# A nanobody against ribosomal protein bL21

The target is the bacterial large ribosomal subunit protein bL21.

Target sequence: MLAVVDILGQQFKVTENTKYYVPKLKAEPETEVTFDKVLLVNDGKTTKIGSPVVSGVKVTAKVLEHIKDDKVIVFKKKRRISYRKTHGHRQHLTRIEVLKIG

Starting nanobody, numbered sequentially along the chain: QVQLVESGGGSVQAGGSLRLSCAASGYTSSLDAMGWFRQAPGKEREGVAALEIEYGITYYADSVKGRFTVSLDNAKNTVYLQMNSLKPEDTALYYCAAALDPKDYLLKEEYYNYWGQGTQVTVSA

Co-folded model of the target and the binder:
Amino acid sequence: MLAVVDILGQQFKVTENTKYYVPKLKAEPETEVTFDKVLLVNDGKTTKIGSPVVSGVKVTAKVLEHIKDDKVIVFKKKRRISYRKTHGHRQHLTRIEVLKIG
Amino acid sequence: QVQLVESGGGSVQAGGSLRLSCAASGYTSSLDAMGWFRQAPGKEREGVAALEIEYGITYYADSVKGRFTVSLDNAKNTVYLQMNSLKPEDTALYYCAAALDPKDYLLKEEYYNYWGQGTQVTVSA
């Protein structure tokens, strides 16, 4: 079973028992979270498309870890002499495992 | 400037169900999250379930996952906690809470600005 879910304003194509990086969620590791903005569901036979969401369908996931990307993204040009090496494009992500769709 | 009033508490046998309600009034348009907390006798207050209002994301403590569901009725500014398959260890004073700008974790009470008075839930064996 496959779904397209809106998580914090971004869309993710997800299947059960699969792990994803999503924008930071406000939960400790091992917390169960549920997303109710499911835009599309395909059960292998039919596709249900939401208007704007598919009613009665949720995506349940477990928070696995939070990742802070504190590595400097080096943007080098021949004429660039210095660049601030702090977190200008820092991304706070959460790794989730999708447990159930539906 | 936000007032929270809980209702729906009571006594029930193990395996039973209850539905708690929390009506919010006042300046509710500034709220980003609402949550349910509980405190059993002799224990610290713990987060049970929470809802992030804008994105419709709900969060559940491990002890209640699969049994409790939090939901919001935007038209009534009311959050609900549906509690199914209740166990004696769910006995506690249940509090509704609301947050303007929760920082890190929605099941941590330190980020909640407004609190209700609590409603008692008692689950007998």

All structures here are predictions, and the effect of each sequence change is inferred from them, not measured.

## CDR3 and the target loop around K26

The first mutant combines Y105D and K108Y in the nanobody's CDR3, and the modelled interface deteriorates sharply. In the starting design, Y105 lies against target K26, A27, E28 and H66, while K108 forms a salt bridge with target E28. The mutant has no reliable placement on the target. Aspartate probably suits this site poorly, being small and negative beside a glutamate, and tyrosine cannot replace the lysine's charge. Either loss could be responsible.

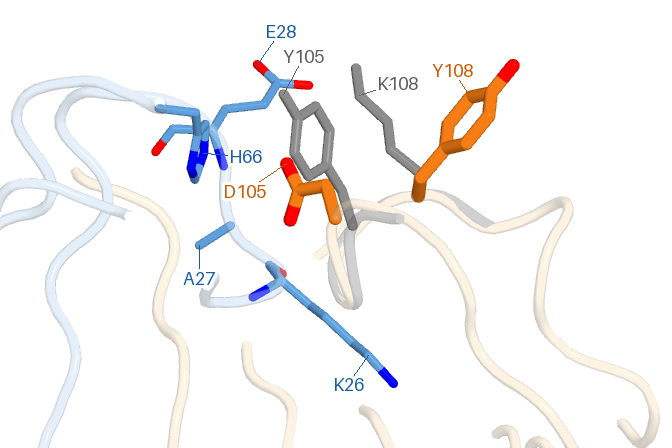
Y105D and K108Y laid onto the earlier pose near target K26, A27, E28 and H66, with old side chains gray, new ones orange and target residues blue. Throughout, dashed lines are the polar contacts of just the one model drawn; a bond that most other predictions lack is treated as absent in the text.

Pairing Y105D with Y59R in CDR2 also brings a large deterioration. The nanobody's Y59 normally packs against target K26, A27 and V33, so both tyrosines that touch K26 are now gone, and the prediction finds no convincing arrangement. Arginine may be unwelcome beside a lysine and a valine, but its effect cannot be separated from that of Y105D.

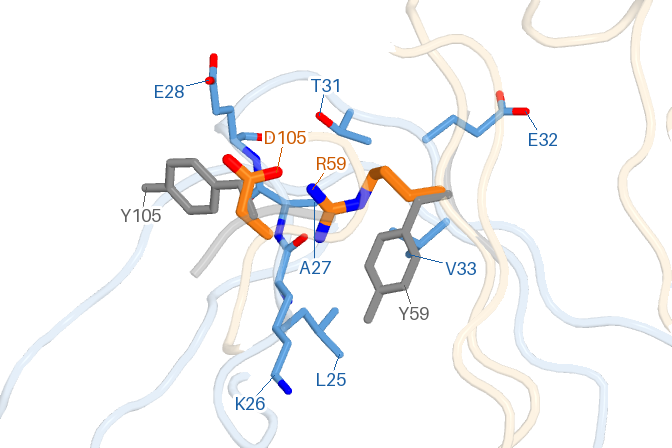
Y59R and Y105D laid onto the earlier pose, with target residues L25 to E28 and T31 to V33.

With P102L alone, the modelled interface becomes far worse. The nanobody's P102 makes a backbone hydrogen bond to target K26, whereas the leucine mutant has no dependable pose. Leucine has the backbone carbonyl needed for such a bond, so a likelier explanation is shape: proline's ring restricts the backbone and may hold CDR3 in a suitable conformation.

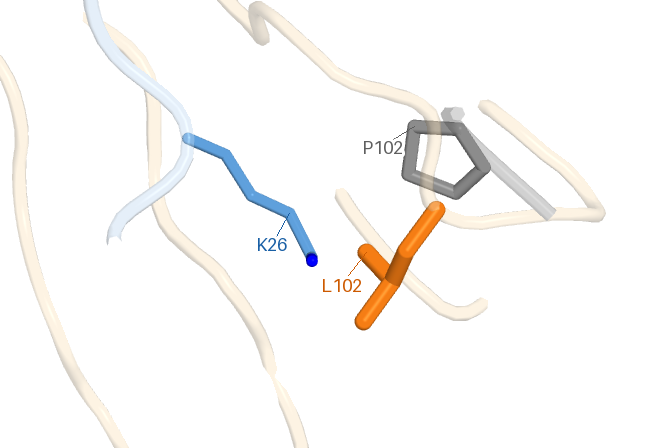
P102L beside target K26.

Adding K103R to P102L again leaves the modelled interface much poorer than in the starting design, which is still the current lead. The nanobody's K103 only grazes target K26, and arginine preserves its charge. Docking remains uncertain, as the loss of proline alone would lead us to expect.

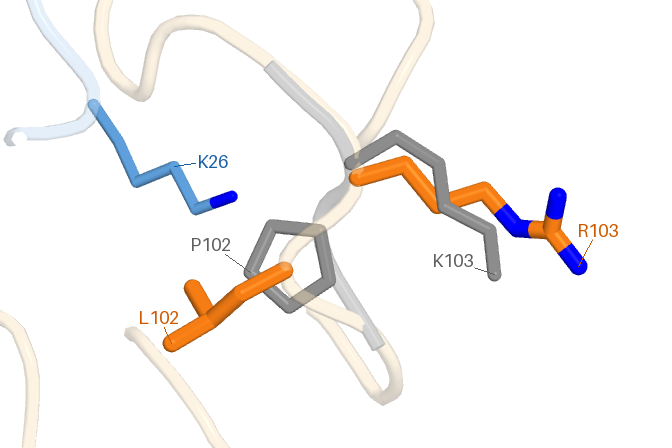
P102L and K103R beside target K26.

Next come Y105R and L106W, under which the modelled interface deteriorates severely. The nanobody's L106 packs against target K26 and shares a main-chain hydrogen bond with it. Tryptophan may be too bulky for that close approach, while arginine gives up the ring at 105. With no trustworthy structure of the mutant complex, both explanations stay open.

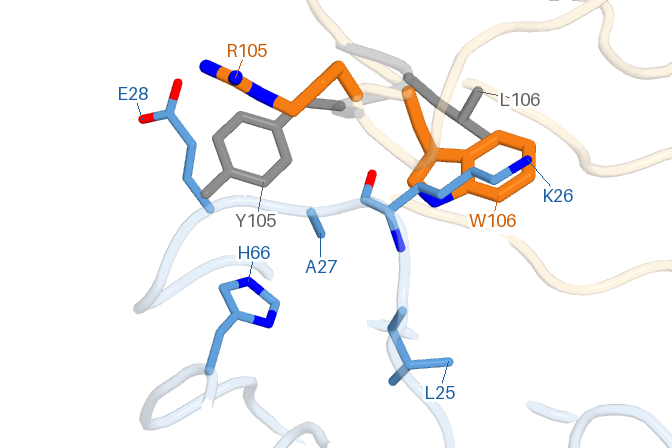
Y105R and L106W laid onto the earlier pose, with target L25 to E28 and H66.

K103E with Y105R produces another steep decline. On charge alone, the pair looks reasonable, offering glutamate near target K26 and arginine near target E28. Yet no well-defined complex emerges. Since nanobody position 103 has so little contact to lose, suspicion falls on the missing tyrosine packing, although neither substitution is tested alone.

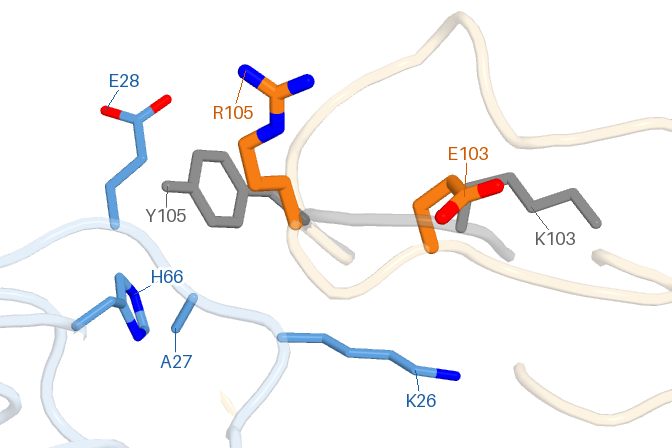
K103E and Y105R laid onto the earlier pose, with target K26, A27, E28 and H66.

The mutant carrying K103Y and D104G has a much worse modelled interface too. Here the contacts can be followed. The nanobody's D104 loses its salt bridge with target K24, the glycine merely brushes K26, and Y103 finds no lasting contact. Nanobody P102 also loses its hydrogen bond to K26, although Y59 gains one to that residue's backbone. Glycine's flexibility may unsettle the loop, but the new tyrosine could contribute as well.

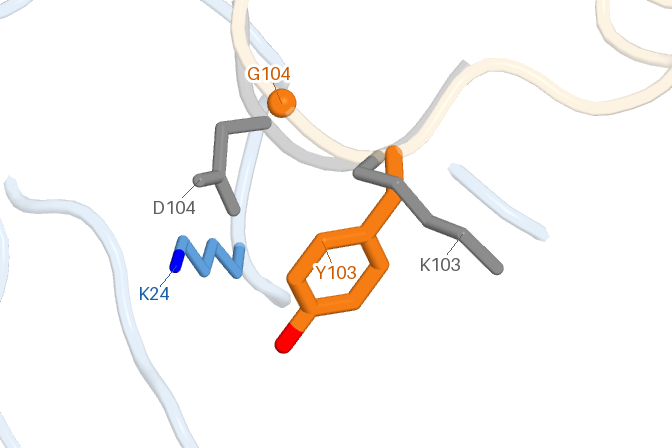
K103Y and D104G with target K24.

## CDR2 along the target strand, and the CDR3 contacts nearby

G56S and K108R together improve the modelled interface. In CDR2, G56 has only a faint contact with target T34 and D36. Serine there makes a backbone-to-backbone hydrogen bond with D36 and packs against K37, perhaps because a residue less flexible than glycine steadies the turn. In CDR3, R108 keeps the salt bridge to target E28. The new contacts point toward the serine, though the credit belongs to the pair. Both are carried forward in the current lead.

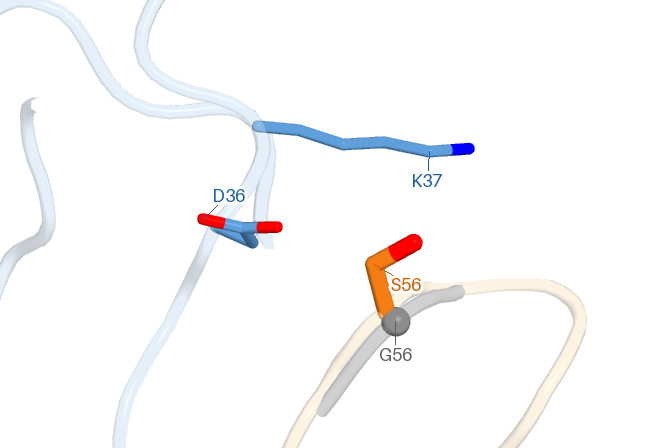
G56S beside target D36 and K37.

From this lead, S56T with Y59Q makes the modelled interface deteriorate greatly, and the placement becomes unreliable. The lead's Y59 packs against target K26, A27, T31 and V33 and hydrogen-bonds to the K26 backbone. Glutamine can form hydrogen bonds but lacks the ring's broad surface. Threonine, branched close to the backbone, could also strain the turn next to target D36.

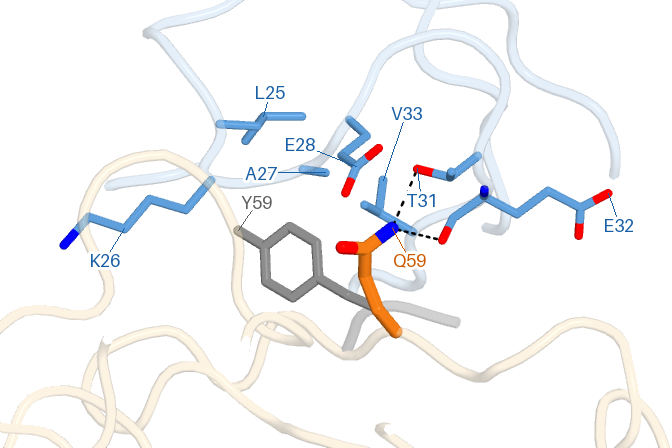
Y59Q with target L25 to E28 and T31 to V33.

A large deterioration also follows S56N with L106S. The model no longer settles on a pose, so the contacts of nanobody position 56 with target D36 and K37 cannot be assessed. Serine at 106 removes most of the nonpolar surface that meets target K26. That may matter because a lysine's long hydrocarbon stem is a good packing partner, although the asparagine is not cleared.

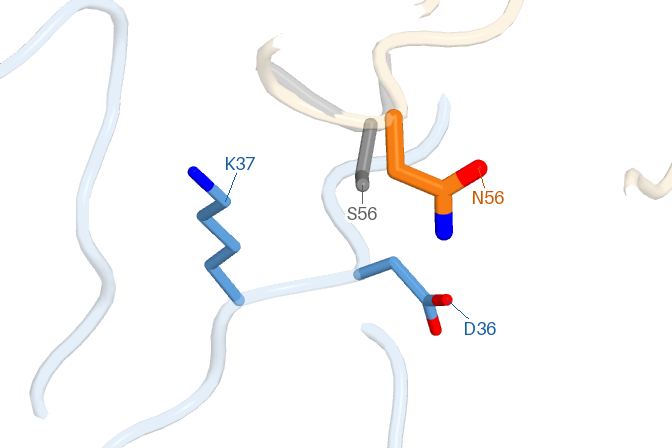
S56N laid onto the earlier pose beside target D36 and K37.

S56L by itself leaves the modelled interface essentially unchanged. Leucine retains both the main-chain hydrogen bond with target D36 and the packing against K37. The serine hydroxyl therefore seems dispensable, and the position has room for a larger side chain. The current lead keeps S56.

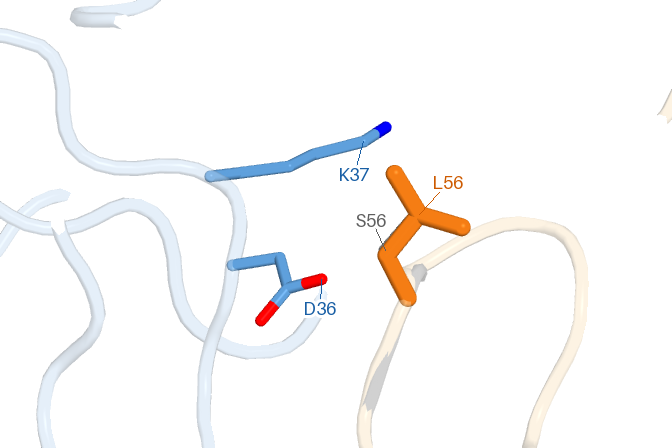
S56L beside target D36 and K37.

Back in CDR3, D104F makes no appreciable difference. In the current lead, D104 has already lost its salt bridge and only skims target K24 and K26, and phenylalanine does the same. Nanobody E52 gains some packing against K26, without an overall benefit. A negative charge at 104 appears unnecessary in this lead, and the aspartate stays.

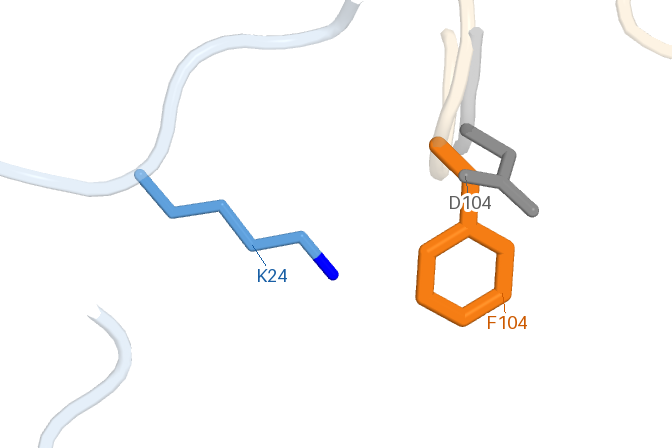
D104F with target K24.

The modelled interface deteriorates heavily when I57N is combined with R108T. The nanobody's I57 rests on target L8 and F35, a hydrophobic patch where a polar amide would probably fit badly. Threonine at 108 is short and uncharged, so it cannot form the salt bridge with target E28. Two different kinds of interaction are at stake, and the mutant's ill-defined pose does not reveal which matters more.

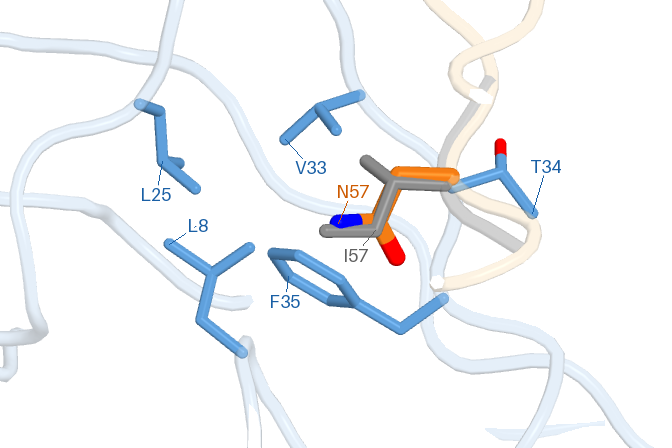
I57N with target L8, L25, V33, T34 and F35.

S56Y plus L106E gives a far poorer modelled interface, again without a credible pose. Glutamate might seem a natural partner for target K26, but the leucine it replaces works through packing and a backbone hydrogen bond, which a charged group could disturb. Nanobody position 56 accepts leucine beside target D36 and K37, though that does not establish that it accepts tyrosine.

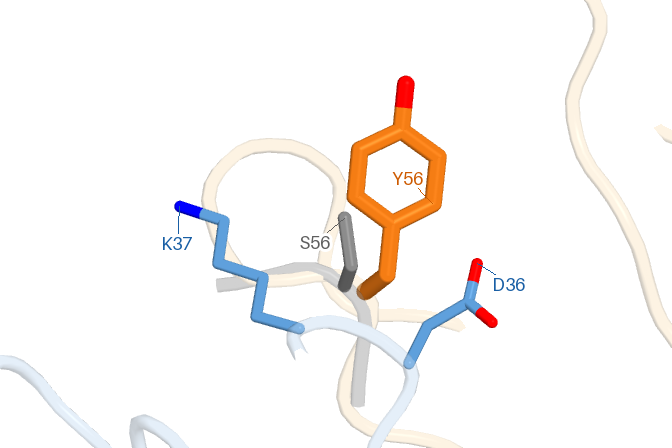
S56Y laid onto the earlier pose beside target D36 and K37.

The single substitution T58S improves the modelled interface. Threonine and serine at this CDR2 position both make a main-chain hydrogen bond with target T34, so the contacts do not explain the gain. Removing a methyl group may let the two backbones lie together more comfortably. S58 joins S56 and R108 in the current lead.

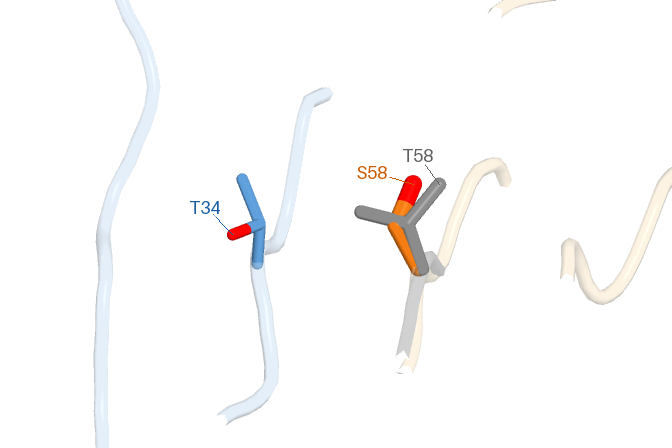
T58S beside target T34.

## The CDR loops, from the centre of the interface to its margins

With D101N and D104E in CDR3, the modelled interface holds steady. Neither aspartate nor asparagine at 101 keeps in contact with the target. D104 lightly touches target K24 through A27, and the longer glutamate touches K24 and K26 just as lightly, forming no salt bridge. These positions seem peripheral, and neither substitution is kept.

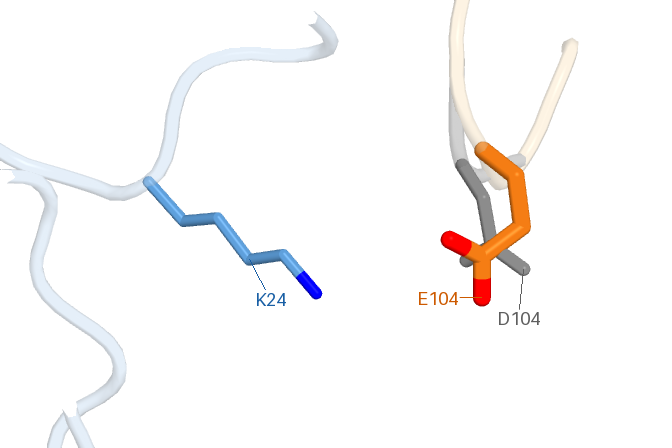
D104E with target K24.

E52Q and I57Y, both in CDR2, cause a major deterioration and leave the docking unresolved. Glutamine resembles glutamate in size but lacks the charge for nanobody E52's salt bridge with target K26. Tyrosine at 57 offers plenty of nonpolar surface, yet its ring may not fit where isoleucine meets target L8 and F35. Either change, or both, could account for the result.

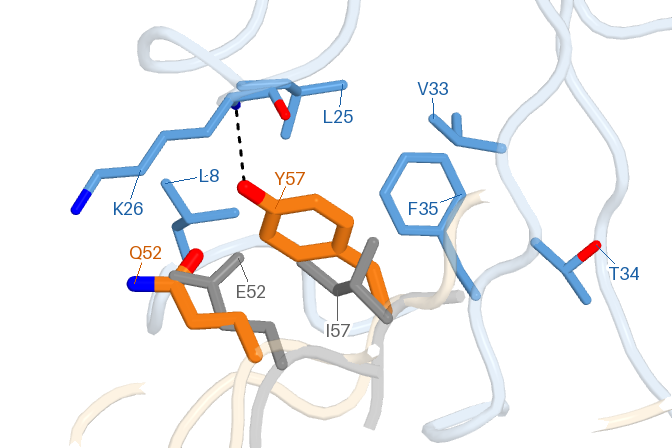
E52Q and I57Y with target L8, L25, K26, V33, T34 and F35.

For Y59R with L106Y, the modelled interface is again far worse than the current lead's, with no secure placement. Both original nanobody residues pack against target K26, and Y59 also reaches A27 and V33. The mutant puts a positive charge and a larger ring next to that lysine, so repulsion and crowding are both plausible.

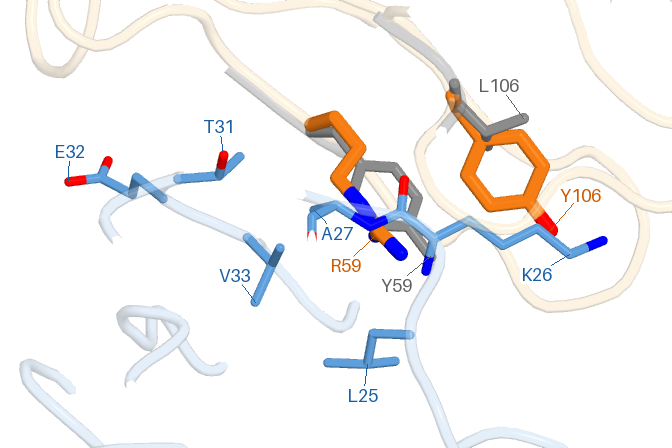
Y59R and L106Y laid onto the earlier pose, with target L25 to A27 and T31 to V33.

L100V and Y111E improve the modelled interface. Neither CDR3 position has a sustained contact with the target before or after the change. The difference appears at nanobody Y105, which regains the packing against target H66 seen in the starting design. An indirect adjustment of the loop is a reasonable guess, but it cannot be assigned to either substitution. Both are kept.

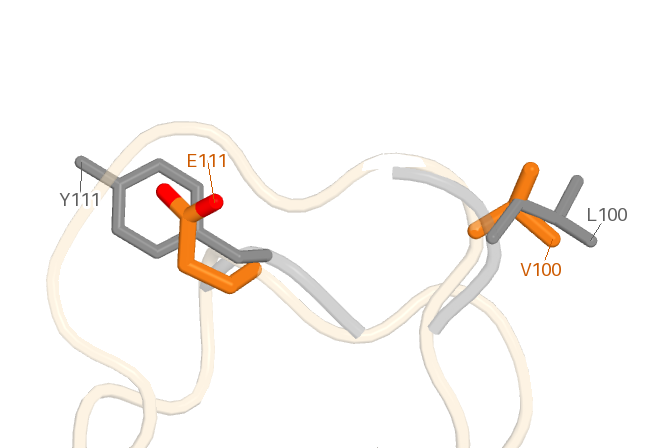
L100V and Y111E, with no target residue close enough to be drawn.

## The whole interface

This last mutant is the best design overall. It carries G56S, T58S, L100V, K108R and Y111E, and its modelled interface is confidently placed and far better than the starting one.

Final nanobody: QVQLVESGGGSVQAGGSLRLSCAASGYTSSLDAMGWFRQAPGKEREGVAALEIEYSISYYADSVKGRFTVSLDNAKNTVYLQMNSLKPEDTALYYCAAAVDPKDYLLREEEYNYWGQGTQVTVSA

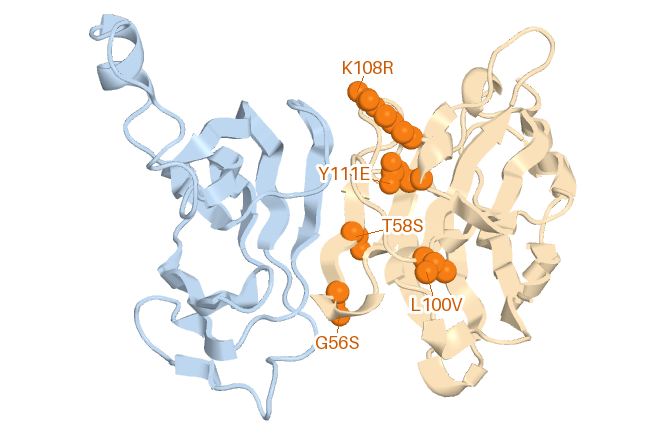
The final complex, with the target pale blue, the nanobody pale orange and the side chains that differ from the start shown as orange spheres.

The predictions favor a binder that surrounds target K26, with an acidic residue at 52 for its charge and with Y59, Y105 and L106 packed against it. The tyrosines extend this surface to target A27, E28, V33 and H66, and a positive side chain at 108 pairs with target E28. Every mutant altering 52, 59, 105 or 106, or removing the charge at 108, fares much worse. All of them carry a second substitution, so these individual preferences remain inferences.

Along the target strand and the loop after it, the predictions favor backbone pairing: nanobody S56 with target D36, S58 with T34, and framework Y60 with E32. Nanobody E54 adds a backbone hydrogen bond to target K37, and K65 packs against target E32. Serine is preferred to threonine at 58, while serine and leucine serve about equally at 56. The hydrophobic patch appears to want nonpolar cover, supplied by nanobody Y55 on target L8 and I57 on L8 and F35.

Within CDR3, the predictions favor keeping P102, probably for loop shape, and retaining V100 with E111. Position 104 accepts aspartate, glutamate or phenylalanine, though glycine there together with tyrosine at 103 is disfavored. Above all, the models argue against trading the packing residues around target K26 for charged, smaller or bulkier ones, even when a new charge looks complementary.